# Designing a minibinder for nuclease SbcCD subunit C

The target is subunit C of the SbcCD nuclease from Cyanophyceae, possibly just one domain of it.

Target sequence: MIFESLTLQNFGPYYGHHSLNLRPEGYRSIILIGGLNGGGKTTLVDALRLALYGHRAPIDRRRSLAYADFLAQCVNTHAAPKDSAAVELTFERVIYISGIEKLGQVRVRRTWQRGRKDTLTV

Starting minibinder, 69 residues: DLVRQLPDGSFNLAGRRVPASFYDPEFDIINLPDLDDARRIVATLRRAGLARVLRESDRVLIAPIRVDQ

Predicted structure:
């Protein structure tokens, strides 16, 4: 899996639309993140896991919250009540079509409003 | 080497030892809890052409760093 971009809409501390270019430079790149909350986890790691796994995401900050309550807590405080939050991950992976191995771009987008479950688009 | 992963999974970043517990191998992410430490590391790596800054504020630093020197 080769990450290309992560897009956040009204997610955690990110009000509005924020797009991060994760595409590796050279042979390998590591993303260094500093100064974020939450004992070894960050909003970006939470976004990546949420995009990939939804309600199954292993997110330490969720603790015992119901999924919809956790999603509501992730909406940026400046977002209007009816505004959606979103996480979108674009990456490349090996996919199989009729037994044929191909390198394909995958885009996973989850959107939600406070108090509702997310809607997944692939 | 300014960026090196050690056999125990920890990193040496610009002369600083970073515990393996700060590394997420699923996403290739190093999460540093101290912003000033992250700034010092990235400043050194940027001078060597080994980092770029995607986001920097008084609360967060996000910087891809190159491992392949």
């Amino acid at each position: 899996m080769i990450f290309e971009s992560l897009t956040l809409q009204n997610f955690g501390p990110y009000y509005g639309h924020h797009s991060l270019n994760l595409r590796p430079e050279g042979y390998r790149s590591i993303i260094l993140i500093g100064g974020l909350n939450g004992g070894g986890k960050t909003t970006l790691v939470d976004a990546l896991r949420l995009a990939l796994y939804g309600h199954r995401a292993p997110i330490d900050r969720r603790r015992s919250l119901a999924y919809a309550d956790f999603l509501a807590q992730c909406v940026n405080t400046h977002a209007a009540p009816k505004d959606s939050a979103a996480v979108e991950l674009t990456f490349e992976r090996v996919i199989y079509i009729s037994g044929i191995e191909k390198l394909g771009q995958v885009r996973v987008r989850r959107t939600w409003q406070r108090g509702r479950k997310d809607t997944l688009t692939v | 080497d300014l960026v090196r992963q050690l056999p125990d999974g920890s990193f040496n970043l610009a002369g600083r030892r970073v515990p393996a517990s700060f590394y997420d191998p699923e996403f290739d992410i190093i999460n540093l809890p101290d912003l000033d430490d992250a700034r010092r590391i990235v400043a050194t790596l940027r001078r060597a052409g080994l980092a770029r800054v995607l986001r920097e504020s008084d609360r967060v630093l996000i910087a891809p760093i190159r491992v392949d020197q």

The site centres on the target strand from Ser29 to Gly34, which pairs with strands of the binder. Nearby lie a helix bearing Val45 and Arg49 and a loop bearing Glu25 and Arg28. All structures, and all verdicts on whether binding rises, falls or holds, come from computation rather than experiment. Each mutant is made from, and compared with, the best design so far, called the incumbent.

## 1. Position 67

Q: What does glutamate in place of the binder's Val67 do?

A: Predicted affinity is much lower. Valine packs against target Arg28 and Ile30, with a backbone hydrogen bond to Arg28. The mutant cannot be placed reliably, perhaps because a charge suits this packing role poorly.

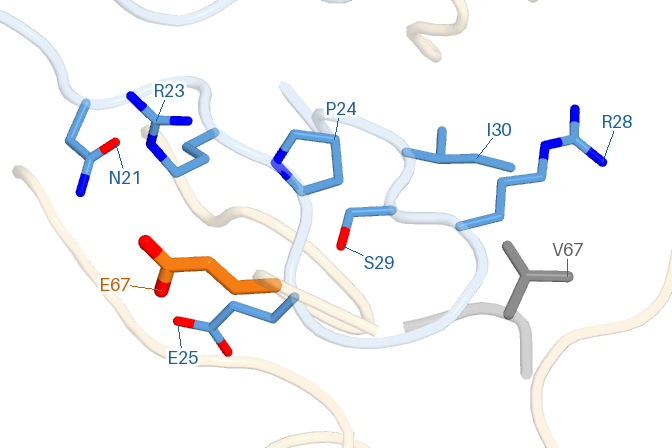
Glutamate in place of Val67, overlaid on the earlier pose near target Arg28 and Ile30, with the old side chain gray, the new orange and target residues blue. The close-ups each come from a single predicted structure, whose polar contacts are dashed; the description keeps to bonds found in a majority of the models.

## 2. Position 26

Q: How does tryptophan in place of the binder's Glu26 fare?

A: It lowers predicted affinity. Glutamate forms a salt bridge with target Arg49 and a hydrogen bond with Tyr53. Tryptophan only grazes target Phe3 and Tyr53, apparently a poor exchange.

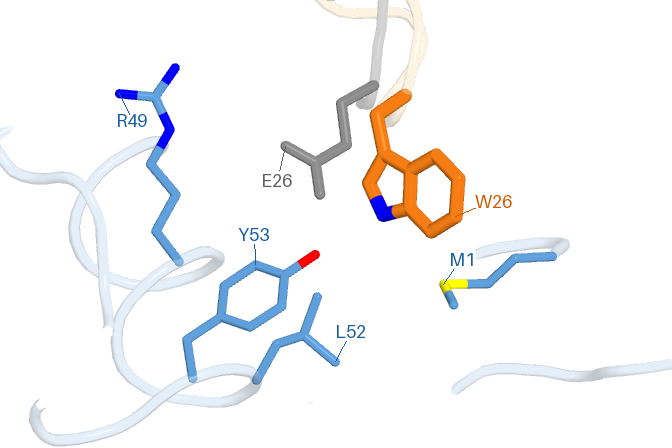
Tryptophan in place of Glu26, with target Arg49, Leu52 and Tyr53.

## 3. Position 29

Q: What follows from arginine in place of the binder's Ile29?

A: Predicted affinity falls sharply. Isoleucine sits on a pairing strand against target Ile31, Ile33 and Val45. No dependable pose emerges with arginine, whose charge is probably costly to bury there.

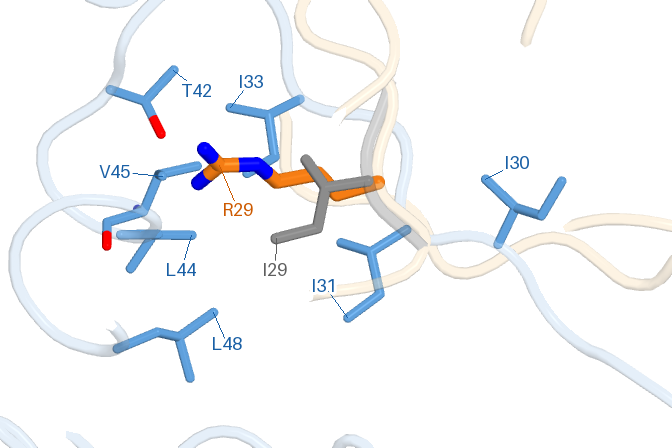
Arginine in place of Ile29, overlaid on the earlier pose near target Ile31, Ile33 and Val45.

## 4. Position 24

Q: What about glutamine in place of the binder's Asp24?

A: Predicted affinity is higher, and this mutant becomes the incumbent. The loop loses aspartate's salt bridge to target Arg49, and glutamine merely brushes Val45. Binder Asn31 gains packing on target Lys41, but the contacts do not clearly explain the improvement.

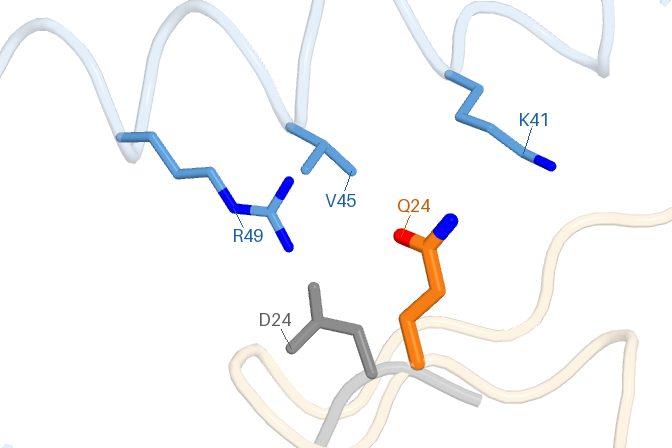
Glutamine in place of Asp24, with target Lys41, Val45 and Arg49.

## 5. Positions 30 and 61

Q: What happens with serine in place of the binder's Ile30 and threonine in place of its Leu61?

A: The pair gives far lower predicted affinity. In the incumbent, binder Ile30 packs on target Ile30 and pairs by backbone with target Ile31 and Ile33, while binder Leu61 pairs with target Gly34. The mutant's pose is uncertain, and either edit could be responsible.

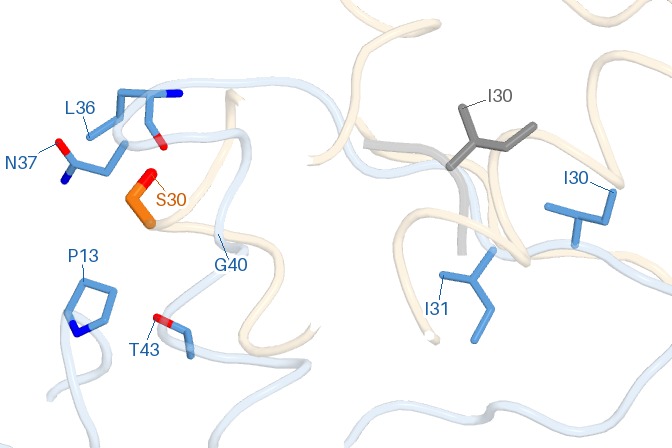
Serine in place of Ile30, overlaid on the earlier pose near target Ile30 and Ile31.

## 6. Position 54

Q: What does aspartate in place of the binder's Leu54 do?

A: Predicted affinity drops steeply. Leucine rests against target Leu20, a nonpolar contact that a short, charged side chain is unlikely to replace. The mutant finds no trustworthy pose.

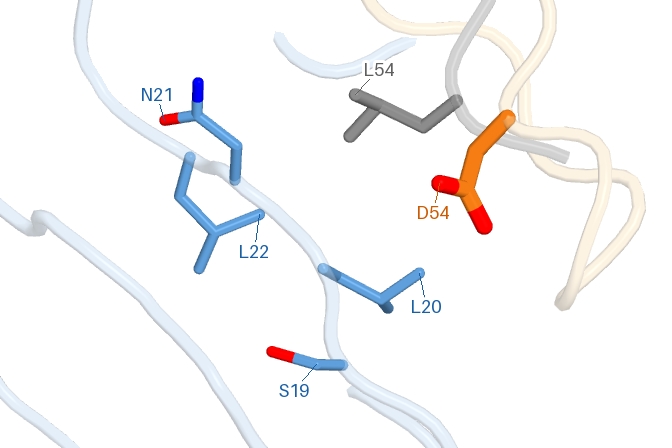
Aspartate in place of Leu54, overlaid on the earlier pose near target Leu20 and Asn21.

## 7. Position 11

Q: How does isoleucine in place of the binder's Phe11 compare?

A: Its predicted affinity is much lower. Phenylalanine reaches target Ile30, whereas isoleucine makes no lasting contact, suggesting that reach matters here. The binder's Tyr23 and Glu26 also lose their links to target Arg28 and Arg49, respectively.

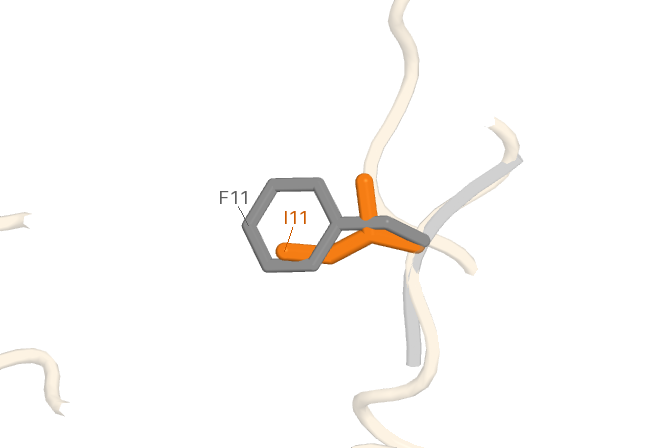
Isoleucine in place of Phe11, with the old binder overlaid on the new pose and no target residue near enough to draw.

## 8. Positions 1 and 55

Q: What comes of serine in place of the binder's Asp1 and tyrosine in place of its Arg55?

A: Predicted affinity is higher, and both edits enter the incumbent. Position 1 makes no stable contact either way. Arginine's hydrogen bond to target His18 gives way to tyrosine packing on Tyr14 and His18, and binder Gln5 gains a hydrogen bond to target Arg28. Ring against ring is a plausible benefit, though neither edit is tested alone.

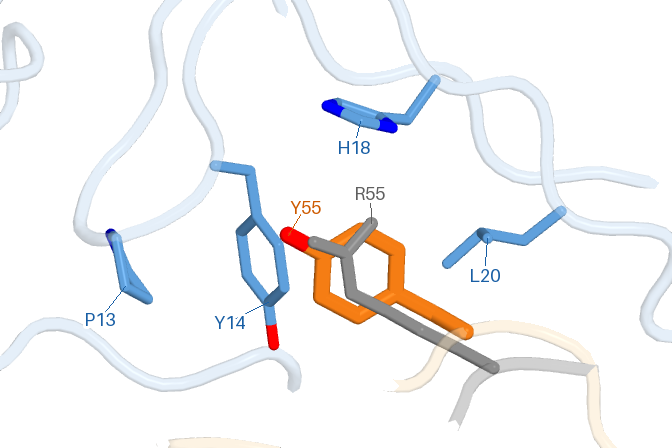
Tyrosine in place of Arg55, with target Tyr14, His18 and Leu20.

## 9. Position 5

Q: What about leucine in place of the binder's Gln5?

A: This edit lowers predicted affinity. Leucine cannot reproduce glutamine's hydrogen bond to target Arg28 and makes no consistent contact instead. Binder Arg52 also loses its hydrogen bonds to the target backbone, which may contribute.

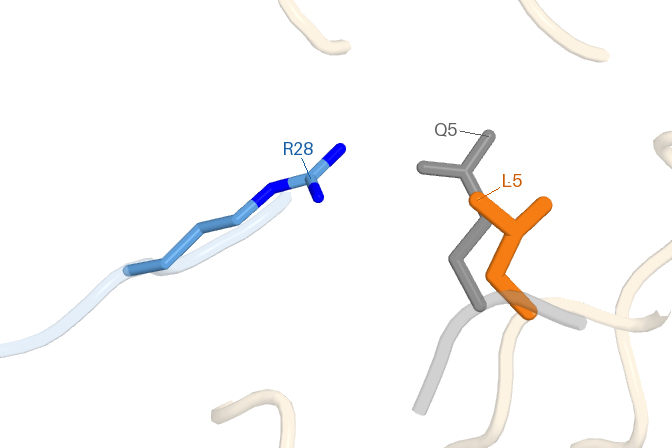
Leucine in place of Gln5, with target Arg28.

## 10. Position 52

Q: What follows from alanine in place of the binder's Arg52?

A: Predicted affinity is far lower. Arginine hydrogen-bonds to the backbone of target Asn21 and Arg23 and forms a salt bridge with Glu25. Alanine keeps none of this, presumably for lack of length and charge.

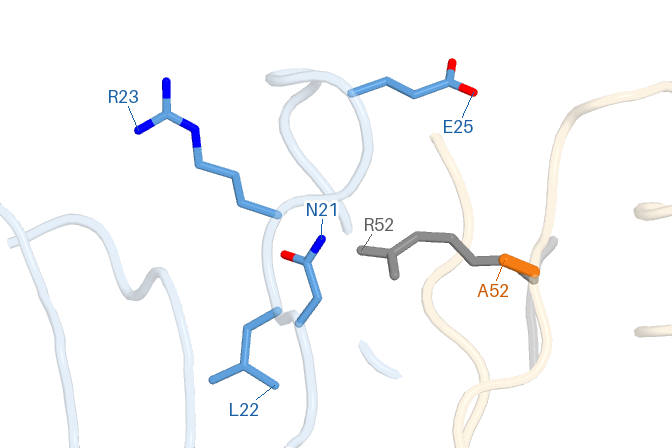
Alanine in place of Arg52, with target Asn21, Arg23 and Glu25.

## 11. Position 29

Q: How does glutamate in place of the binder's Ile29 fare?

A: The mutant has much lower predicted affinity. Glutamate still packs on target Ile33 but loses Ile31 and Val45. Taken with the arginine mutant, this suggests that the nonpolar patch disfavors either charge.

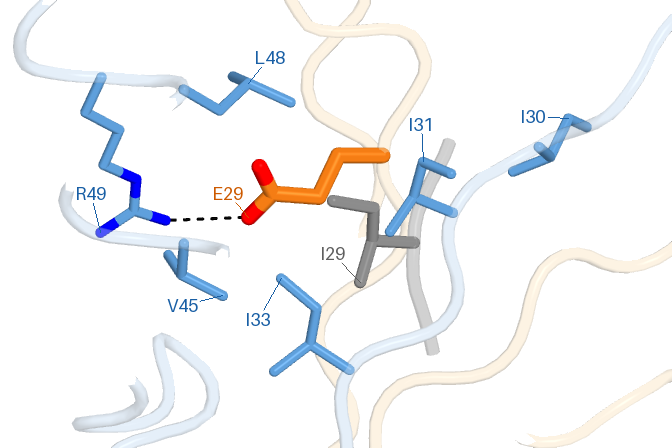
Glutamate in place of Ile29, with target Ile31, Ile33 and Val45.

## 12. Positions 28 and 32

Q: What happens with arginine in place of the binder's Asp28 and phenylalanine in place of its Leu32?

A: Together they make predicted affinity far lower. Arginine trades aspartate's salt bridge with target Arg28 for hydrogen bonds to the backbone of target Arg28 and Ser29. Phenylalanine still packs on target Leu32 but loses the backbone bond to Gly35. Binder Gln5 and Tyr23 also release target Arg28. Charge reversal and added bulk could each contribute.

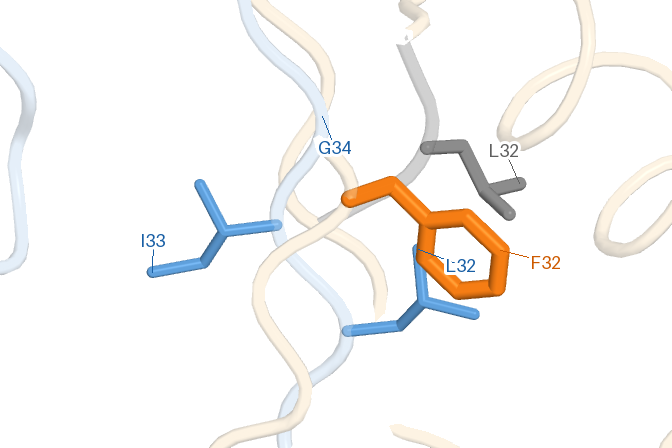
Phenylalanine in place of Leu32, with target Leu32, Ile33 and Gly34.

## 13. Position 64

Q: What does glutamine in place of the binder's Pro64 do?

A: Predicted affinity is higher, making this mutant the incumbent. Proline only skims the target strand. Glutamine packs on target Ser29 and Ile31 and hydrogen-bonds to the backbone of Leu22 and Arg23, so its longer, polar side chain seems to link strand and loop.

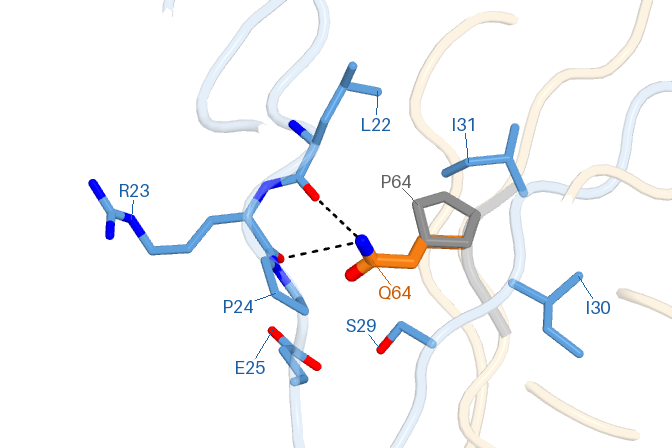
Glutamine in place of Pro64, with target Leu22, Arg23, Ser29 and Ile31.

## 14. Position 52

Q: With Gln64 present, what does alanine in place of the binder's Arg52 do?

A: Predicted affinity is again much lower. The contacts with target Asn21, Arg23 and Glu25 disappear. Binder Gln64 bonds to the same loop but apparently cannot compensate.

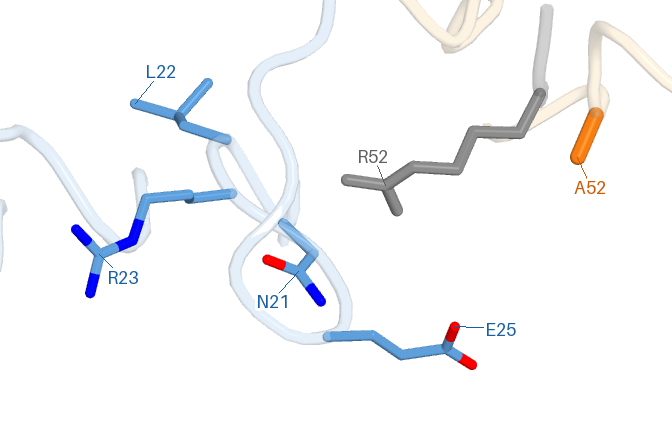
Alanine in place of Arg52, with target Asn21, Leu22, Arg23 and Glu25.

## 15. Positions 30 and 33

Q: What comes of threonine in place of the binder's Ile30 and glutamine in place of its Pro33?

A: Predicted affinity ends up lower. Threonine preserves the strand pairing and the packing on target Leu32 but loses target Ile30. Glutamine packs on target Asn37, where proline only grazed Gly35 and Leu36. Reduced nonpolar contact may outweigh that gain, but the edits are not separated.

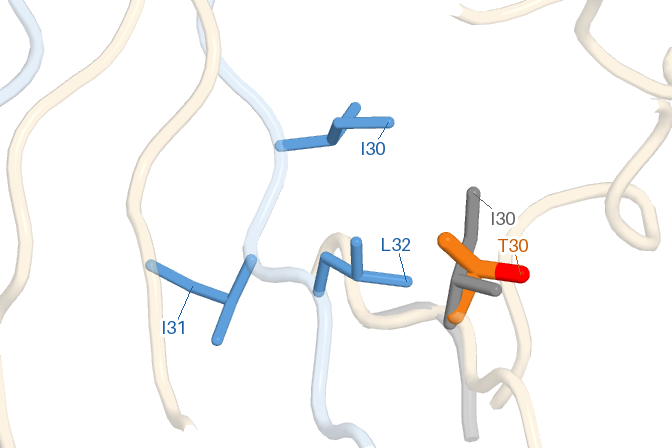
Threonine in place of Ile30, with target Ile30, Ile31 and Leu32.

## 16. Positions 11 and 52

Q: What about lysine in place of the binder's Phe11 and aspartate in place of its Arg52?

A: The combination has lower predicted affinity. Lysine still reaches target Ile30 but brings positive charge near Arg28. Aspartate loses arginine's loop contacts and puts negative charge near target Glu25. Repulsion may matter at both spots, yet the contacts do not explain why this costs less than alanine at 52 alone.

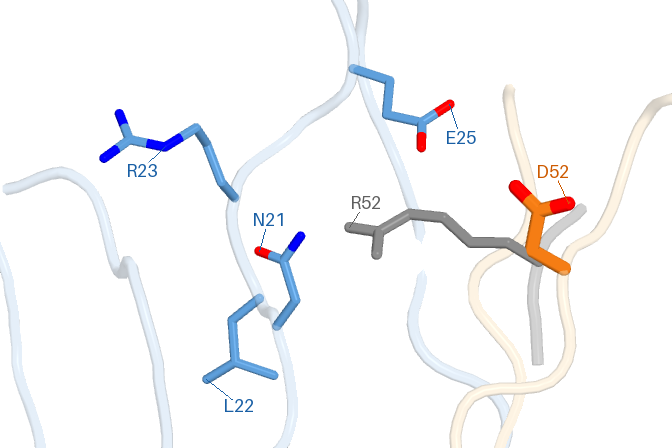
Aspartate in place of Arg52, with target Asn21, Arg23 and Glu25.

## 17. Position 27

Q: How does aspartate in place of the binder's Phe27 compare?

A: Predicted affinity is far lower. The ring nestles among target Phe3, Val45, Leu48, Arg49 and Leu52. Aspartate keeps packing only on Val45 and forms a salt bridge with Arg49, while binder Glu26 loses its own. Emptying this largely nonpolar pocket is the likely cost.

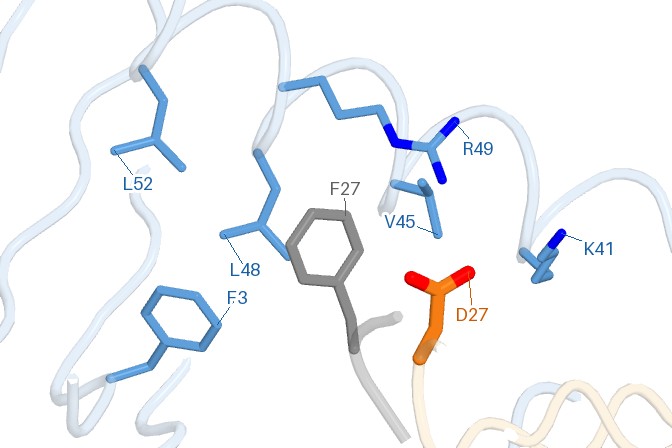
Aspartate in place of Phe27, with target Phe3, Val45, Leu48, Arg49 and Leu52.

## The resulting design

Mutant 13 is the best overall, carrying Ser1, Gln24, Tyr55 and Gln64. Its predicted affinity is far higher than the starting design's, and its interface is modelled with confidence.

Final sequence: SLVRQLPDGSFNLAGRRVPASFYQPEFDIINLPDLDDARRIVATLRRAGLARVLYESDRVLIAQIRVDQ

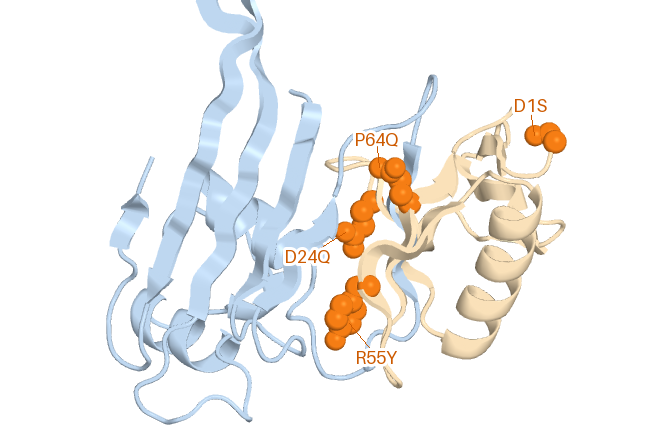
The final complex, with the target pale blue, the binder pale orange and side chains that differ from the start as orange spheres.

## What this target wants

The predictions favor backbone pairing along the target's central strand, through binder positions 28, 30, 32, 61, 63, 65 and 67. Around it they favor nonpolar binder side chains: Phe27 in the pocket beside the helix, Ile29 against target Ile33 and Val45, and Phe11 and Val67 over target Ile30. Binder Leu54 is also worth keeping, as are Ile30 and Leu32, though those last two are changed only alongside other edits.

At the edges, they favor matched polar partners on the binder: Arg52 for target Glu25 and the nearby backbone, Gln64 for the same loop, Glu26 for target Arg49, and Gln5 and probably Asp28 for target Arg28. Binder Tyr55 appears to suit target Tyr14 and His18, and glutamine is preferred to aspartate at binder position 24.

They disfavor charges on nonpolar patches, side chains too short to reach their partners and, less certainly, like charges facing each other. A salt bridge alone does not guarantee higher predicted affinity.